Student: The target is a DUF2384 domain-containing protein from Cytophagales.

Target sequence: MVLEARKGVPATTAFEVAEAFQLQANELEAIYELSTKTLRNYSQEKKPLSPASSEKTLKIIALYNLGVEVFGEAAAFLRWLDKPAHGLDGEVPLKLLETTGGIDLVTEELQRIAHGDLS

Starting nanobody: QVQLVQSGGGLVQAGGSLRLSCAASVRTFPPISMGWYRQAPGKQRELVADISILLLTKYADSGKGRFTISRDNAKNTVYLQMNRLKPEDTAVYYCHAVLGQWGGDEAWGQGTQVTVSS

Backbone model:
């Protein structure tokens, strides 16, 4: 037990992500690879998300804060998320959030947009 | 260790306003949520308002419409604007934070007295 203590982000945080990003149920399920029923059960049982899902959640939260900062307001950032992005080879950024690698790509693109205001 | 530094509070006449502040001293990721609870003598600690790192708010019914919570993520600081204060709002107000790093660890401020005189 002492050798493998695990801590995680509260499962209720997934539903906060869904509300902030205005996710449909299928989009939330794709990001967490769990049904909304399972996520609700975790939340009711006060069970944390897995380490992998917790890391993804923290990255998504950081991405959200950066996106709002870059675009100045949440609505503008969410509109960008929903449309093909040139800097992502025409991919829709919201769809890339389903994987940790995709989250990293979107984060890097947001950082380039923030820096590119100067170039 | 996380420290919550509270400011604001004190004595105010009914109908008046107060602004409470609470800054979280964290070195890494900001708290997942921050908020305020209060405890009046002989009562249990109750939620007043909560705000997530994604700026989603929750309000208890007792202060809804009079209290506004806001959060500055750059400063890791949460604010509670309390307007049209009533004697029933008299309590010790506690800042609360949920720390999102691999656990749901919580931190509490030491509390500040808010007294609303009639």
């Amino acid at each position: 037990m002492v050798l493998e203590a695990r801590k995680g982000v509260p499962a209720t945080t997934a539903f906060e992500v869904a509300e902030a990003f205005q996710l449909q149920a299928n989009e939330l399920e794709a990001i967490y690879e769990l049904s909304t029923k399972t996520l609700r059960n975790y939340s009711q049982e006060k069970k944390p998300l897995s380490p992998a899902s917790s890391e993804k959640t923290l990255k998504i939260i950081a991405l959200y804060n950066l996106g709002v900062e870059v675009f100045g307001e949440a609505a503008a950032f969410l509109r960008w998320l929903d449309k093909p992005a040139h800097g992502l080879d025409g991919e829709v950024p919201l769809k890339l959030l389903e994987t940790t690698g995709g989250i990293d790509l979107v984060t890097e693109e947001l950082q380039r947009i923030a820096h590119g205001d100067l170039s | 260790q996380v420290q919550l530094v509270q400011s604001g509070g004190g004595l105010v006449q009914a109908g008046g306003s107060l602004r409470l502040s609470c800054a979280a001293s964290v070195r890494t990721f900001p708290p997942i949520s921050m908020g305020w609870y209060r405890q009046a003598p002989g009562k249990q600690r109750e939620l007043v308002a909560d705000i997530s790192i994604l700026l989603l708010t929750k309000y208890a019914d007792s202060g809804k419409g009079r209290f506004t919570i806001s959060r500055d993520n750059a400063k890791n600081t949460v604010y509670l604007q309390m307007n049209r204060l009533k004697p029933e709002d008299t309590a010790v107000y506690y800042c609360h934070a949920v720390l999102g790093q691999w656990g749901g660890d919580e931190a509490w401020g030491q509390g500040t007295q808010v007294t609303v005189s009639s």

Tutor: All structures and outcomes here are computational predictions about the binding interface, not measurements.

Student: Numbering sequentially along each chain, what does Ser52Asp do in the binder's CDR2?

Tutor: It is predicted to impair binding. Ser52 only grazes the target's Glu16, and the mutant cannot be placed reliably. Aspartate beside glutamate could bring repulsion.

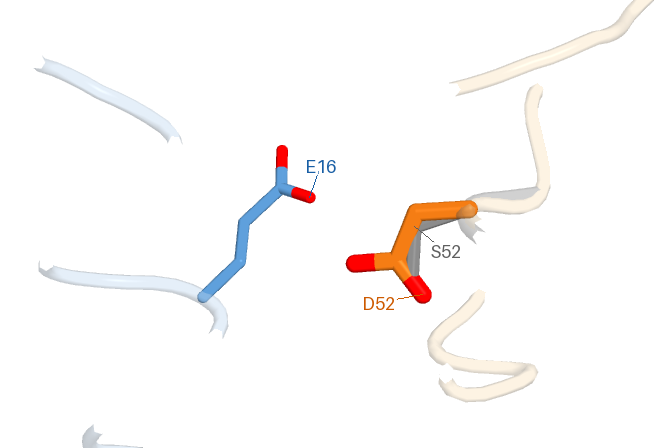
Ser52Asp overlaid on the earlier pose near Glu16, with the old side chain gray, the new one orange and target residues blue. Throughout, dashed lines are the polar contacts of just the one model drawn; the discussion ignores those that don't recur across predictions.

Student: And Ser52Phe?

Tutor: Predicted affinity decreases. No dependable binding arrangement emerges, though a bulky, nonpolar ring seems a poor partner for the target's charged Glu16.

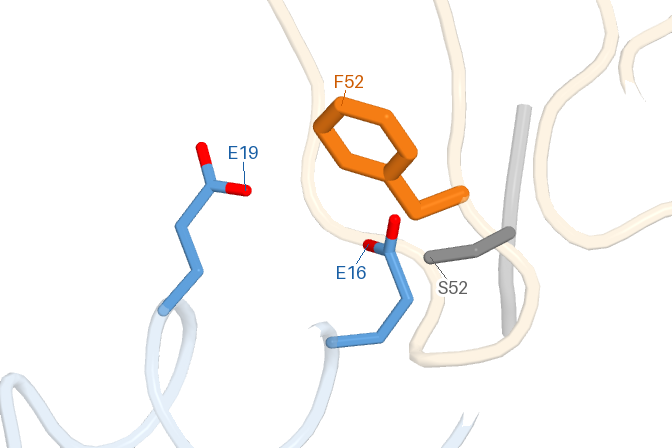
Ser52Phe with target Glu16 and Glu19.

Student: What about Gly104Glu with Asp105Glu, in CDR3?

Tutor: The pair is predicted to diminish binding. Originally, Gly104 brushes the target's Gly8 and Pro10, and Asp105 forms a salt bridge with its Lys7. The mutant's placement is uncertain, so either added bulk or altered bridge geometry could be responsible.

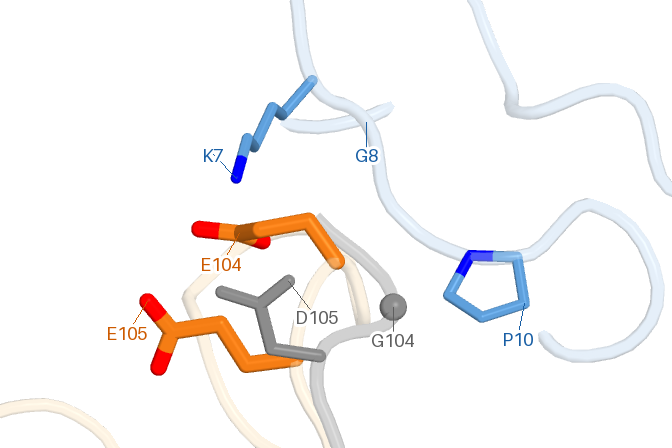
Gly104Glu and Asp105Glu overlaid on the earlier pose by target Lys7, Gly8 and Pro10.

Student: How do Leu54Gly and Leu56Ile fare together in CDR2?

Tutor: Predicted affinity falls. Leu54 rests against the target's Val17, Ala20 and Tyr64, and Leu56 against its Glu16 and Glu19. Glycine plausibly gives up hydrophobic packing, but the mutant has no trustworthy pose and the mutations cannot be separated.

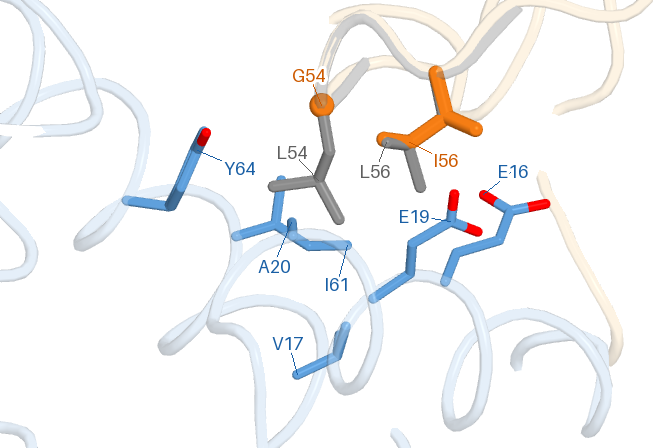
Leu54Gly and Leu56Ile overlaid on the earlier pose by target Glu16, Val17, Glu19, Ala20, Ile61 and Tyr64.

Student: What happens with Ser52Gln?

Tutor: It is predicted to impair binding. Glutamine could in principle hydrogen-bond to the target's Glu16, but no convincing complex appears, leaving the cause unclear.

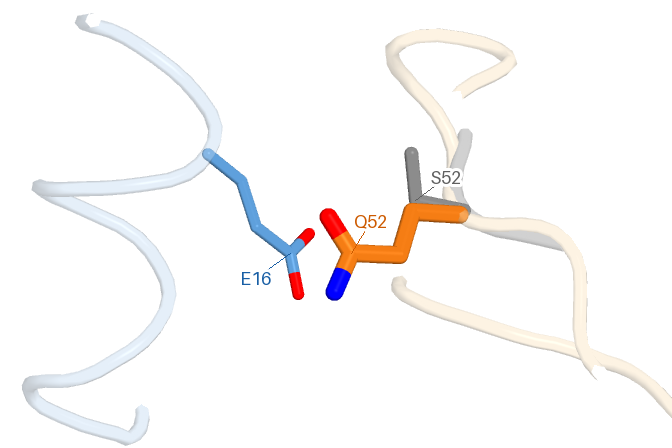
Ser52Gln overlaid on the earlier pose near target Glu16.

Student: And Gly103Glu, in CDR3?

Tutor: Predicted affinity is essentially unchanged, so the starting design stays. Gly103 skims the target's Lys7, Gly8 and Val9. The binder shifts, and the glutamate finds no lasting partner.

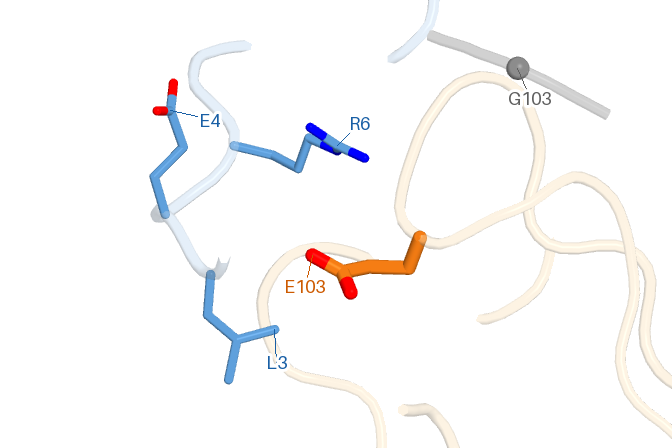
Gly103Glu with target Leu3, Glu4 and Arg6, the old binder overlaid on the new pose.

Student: Suppose Leu54Ile is combined with Gly103Tyr?

Tutor: That is predicted to diminish binding, and the docking becomes uncertain. Isoleucine branches nearer the backbone and may fit the target's Val17, Ala20 and Tyr64 less well, or tyrosine may crowd the loop at its Gly8.

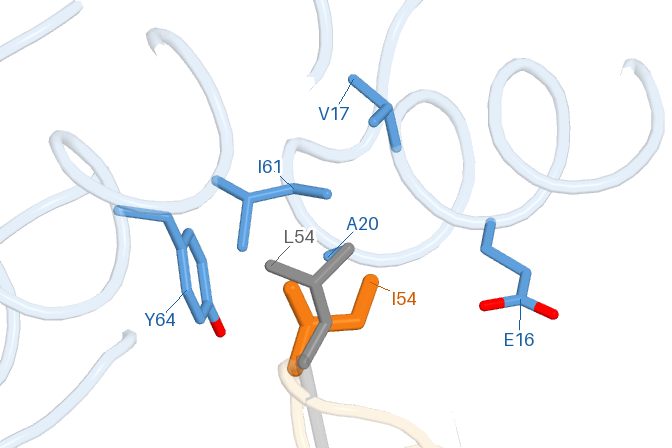
Leu54Ile overlaid on the earlier pose by target Glu16, Val17, Ala20, Ile61 and Tyr64.

Student: What of Phe29Thr, Ser52His and Val98Tyr, one in each CDR?

Tutor: Predicted affinity decreases. Phe29 lies against the target's Leu58, Ile61 and Ala62, Ser52 near its Glu16, and Val98 against its Pro10. Threonine offers less hydrophobic surface than phenylalanine, but without a reliable structure no single mutation takes the blame.

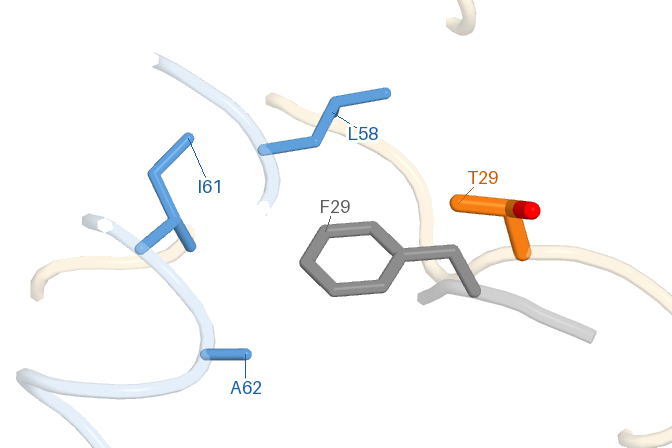
Phe29Thr overlaid on the earlier pose by target Leu58, Ile61 and Ala62.

Student: How about Gln101Ser and Trp102Phe in CDR3?

Tutor: They make little difference to predicted binding and are not kept. Neither glutamine nor serine holds a contact. The binder shifts, and where Trp102 grazed the target's Lys7, phenylalanine settles against its Pro48, with no net gain.

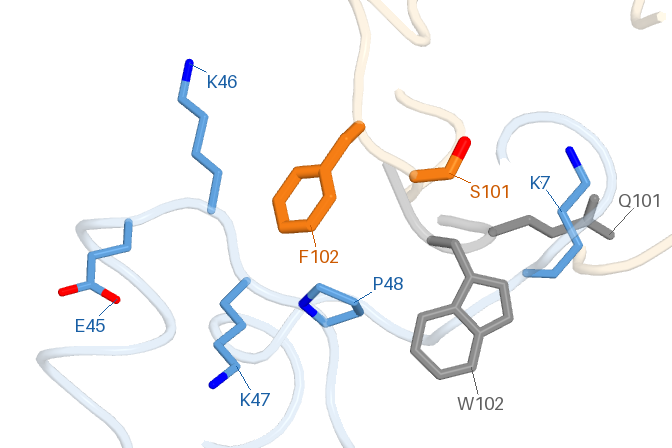
Trp102Phe and Gln101Ser with target Lys7, Glu45, Lys46, Lys47 and Pro48, the old binder overlaid on the new pose.

Student: What does Leu56Tyr do?

Tutor: This mutation is predicted to impair binding. Leucine lies along the target's Glu16 and Glu19, probably using their nonpolar stems. A large, rigid ring may fit poorly there, though its placement is unresolved.

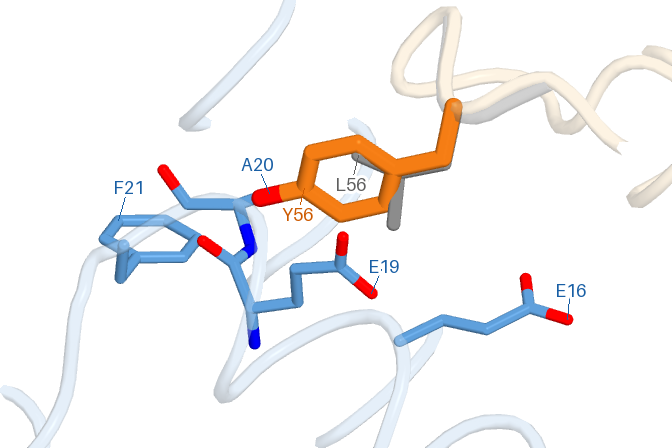
Leu56Tyr overlaid on the earlier pose by target Glu16, Glu19, Ala20 and Phe21.

Student: And Ser52His with Gly103Asn?

Tutor: Predicted affinity drops. Both enlarge small residues that only skim the target, at its Glu16 and its Lys7 to Val9 stretch. No credible pose results, and the old contacts don't reveal why.

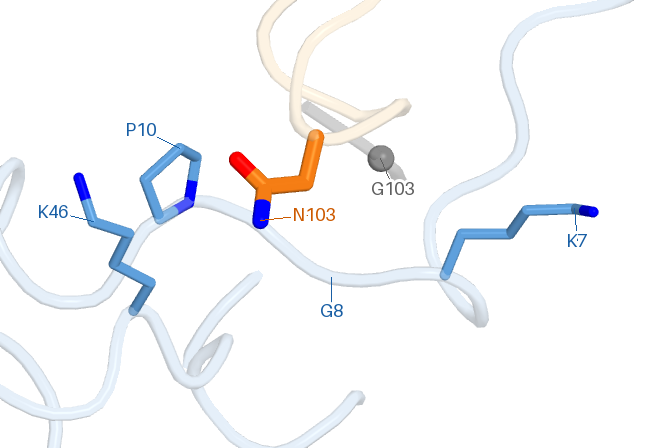
Gly103Asn with target Lys7, Gly8, Pro10 and Lys46.

Student: What about Ser52Arg?

Tutor: It is predicted to diminish binding. Arginine could pair with the target's Glu16, yet the complex is poorly defined. Opposite charges alone apparently do not ensure a fit.

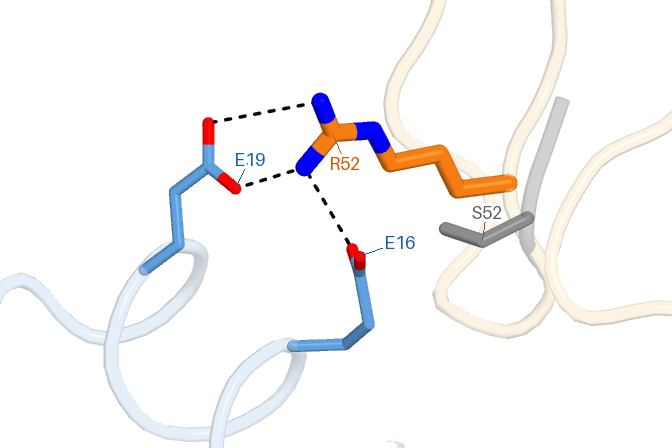
Ser52Arg with target Glu16 and Glu19.

Student: How do Gly103Asp and Gly104Ser compare?

Tutor: Predicted binding stays about level, so the starting design remains the best design so far. The binder moves, and the glycines' faint contacts with the target's Lys7 to Pro10 stretch disappear, suggesting they contribute little.

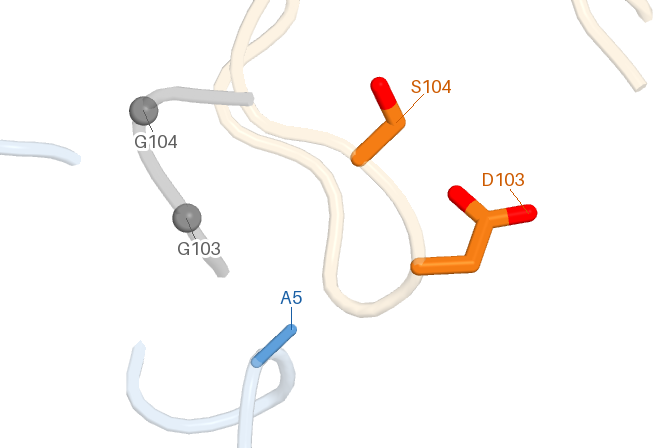
Gly103Asp and Gly104Ser with target Ala5, the old binder overlaid on the new pose.

Student: What about Ile32Tyr in CDR1 with Thr57Pro in CDR2?

Tutor: Together they are predicted to improve binding, giving a new best design so far. Ile32 hardly reaches the target's Thr13, Leu58 and Ile61. In a shifted pose, Tyr32 hydrogen-bonds to its Glu4 and packs against its Val9 and Pro10. The binder's Gln101 also gains contact with the target's Pro10, and Trp102 with its Pro48. The aromatic ring may fill underused space. Position 57 has no stable contact before or after, but proline could help by stiffening the loop.

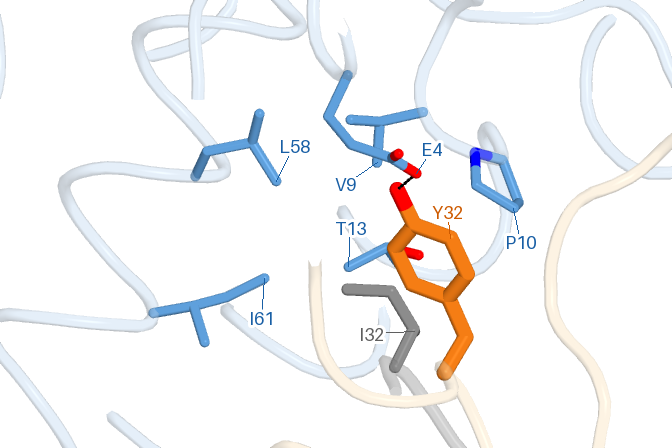
Ile32Tyr with target Glu4, Val9, Pro10, Thr13, Leu58 and Ile61.

Student: On that design, what do Phe29Leu, Ser52Thr and Ile53Phe do?

Tutor: Predicted affinity decreases sharply, with no reliable pose. Phe29 now covers the target's Glu4, Leu58 and Ile61, Ile53 also meets that Ile61, and Ser52 still grazes its Glu16. Shape may matter as much as hydrophobicity around Ile61, though none of the mutations is isolated.

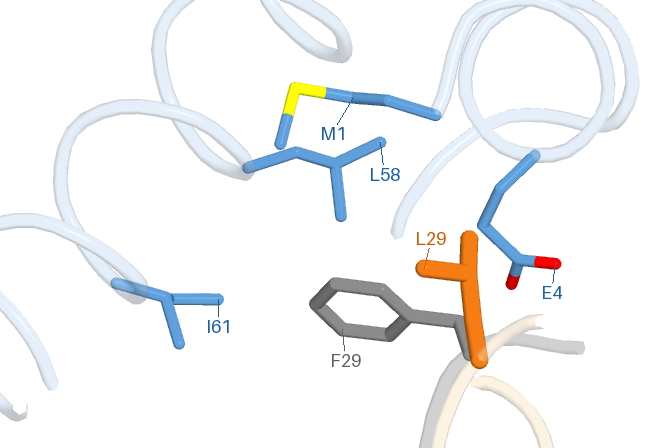
Phe29Leu overlaid on the earlier pose by target Met1, Glu4, Leu58 and Ile61.

Student: And Ser52Arg with Gly100Thr in CDR3?

Tutor: They are predicted to impair binding severely. Ser52 and Gly100 lightly touch the target's Glu16 and Pro10, respectively, and the mutant cannot be positioned with confidence. Arginine was already unfavorable alone, and threonine might also restrict the loop.

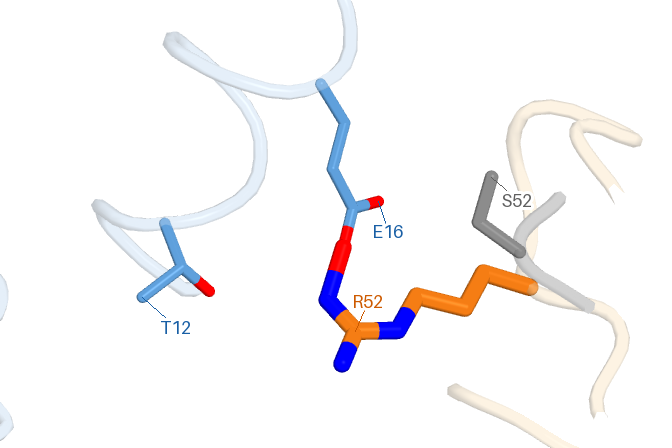
Ser52Arg with target Thr12 and Glu16.

Student: What happens with Tyr32Trp, Ser52Lys and Gln101Val?

Tutor: This candidate is predicted to boost binding and becomes the best design so far. Trp32 trades tyrosine's contacts, including the hydrogen bond, for packing on the target's Thr13 and Ile61. Lys52 lies against its Glu16 and forms a salt bridge. Val101 meets its Glu4 and Pro10, where glutamine met Pro10 and Pro48.

Elsewhere, the binder's Phe29 exchanges the target's Leu58 for Met1, Leu54's backbone hydrogen-bonds to its Tyr64, and Trp102 reaches its Gly8. Lysine's slimmer tip may suit Glu16 better than arginine's, but the accompanying mutations differ, so the credit belongs to the combination.

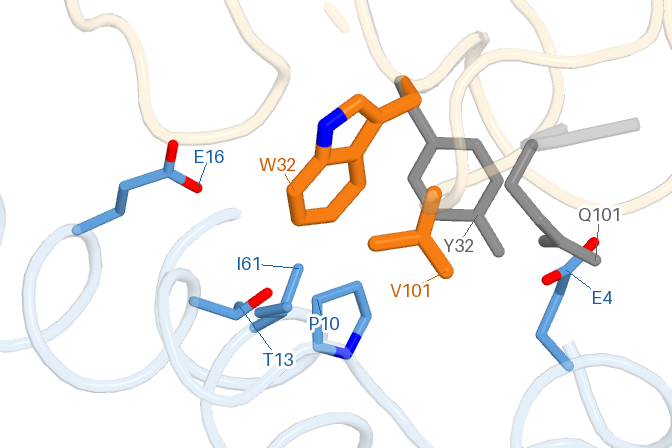
Gln101Val and Tyr32Trp with target Glu4, Pro10, Thr13, Glu16 and Ile61, the old binder overlaid on the new pose.

Student: From there, what does Leu56Asn do?

Tutor: Predicted affinity falls steeply. Leu56 covers the target's Glu16, Glu19 and Ala20, while the mutant has no dependable placement. Asparagine is similar in size but polar. Taken with the tyrosine result, this suggests a need for both nonpolar character and leucine's shape.

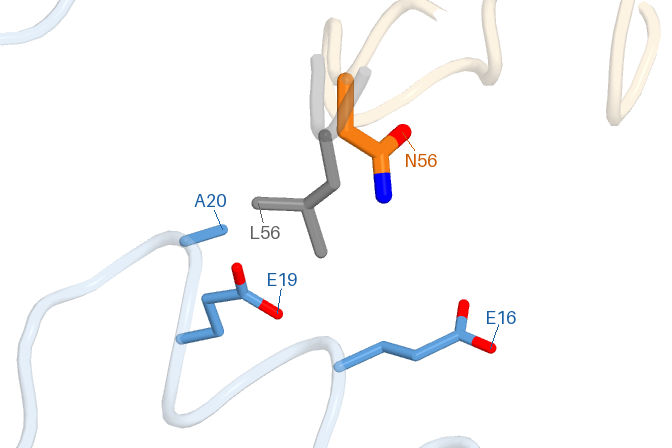
Leu56Asn with target Glu16, Glu19 and Ala20.

Student: And Val101Ala?

Tutor: It is predicted to improve binding, so it is kept. Alanine stays against the target's Pro10 and drops valine's contact with its Glu4, while the binder's Trp102 gains packing on its Lys46. The smaller side chain may let the loop settle more closely.

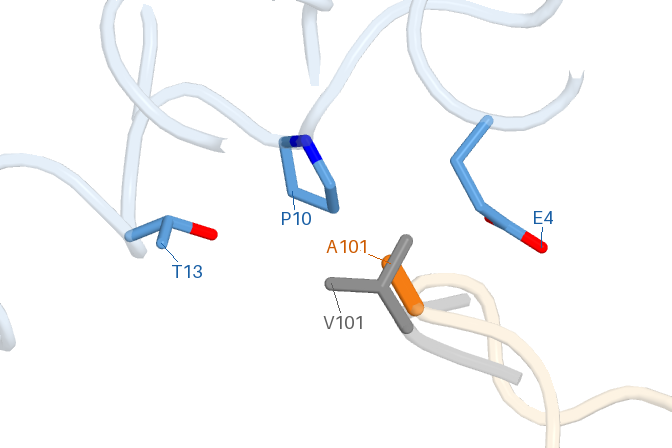
Val101Ala with target Glu4, Pro10 and Thr13.

Student: Which design is best overall?

Tutor: That last candidate, which carries Ile32Trp, Ser52Lys, Thr57Pro and Gln101Ala relative to the start. Its predicted binding is far better, although confidence in the modelled interface is only moderate.

Final sequence: QVQLVQSGGGLVQAGGSLRLSCAASVRTFPPWSMGWYRQAPGKQRELVADIKILLLPKYADSGKGRFTISRDNAKNTVYLQMNRLKPEDTAVYYCHAVLGAWGGDEAWGQGTQVTVSS

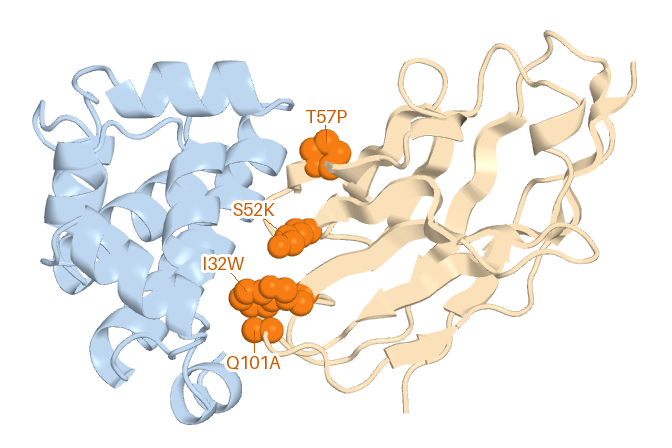
The final complex, with the target pale blue, the binder pale orange and side chains differing from the start as orange spheres.

Student: So what does this target want from a binder?

Tutor: The predictions favor broad nonpolar packing on its helices. The binder's aromatic Phe29 and Trp32 cover the target's Leu58 and Ile61, with aliphatic Ile53 also on Ile61. The binder's Leu54, Leu55 and Leu56 spread across the target's Glu16, Val17, Glu19, Ala20, Tyr64 and Val68.

Polar contacts complement this: the binder's Lys52 forms a salt bridge with the target's Glu16, and framework Asn73 hydrogen-bonds to its Asn65. In CDR3, the predictions favor a small residue at 101 against the target's Pro10. Beside it, Trp102 packs among the target's Gly8, Pro10, Lys46 and Pro48 and hydrogen-bonds to the Gly8 backbone.

They disfavor asparagine or tyrosine at binder position 56, and aspartate, phenylalanine, glutamine or arginine at 52. Replacing Phe29, Ile53 or Leu54 also looks risky, though that evidence comes only from combined mutations. Acidic residues at 103 bring no predicted gain.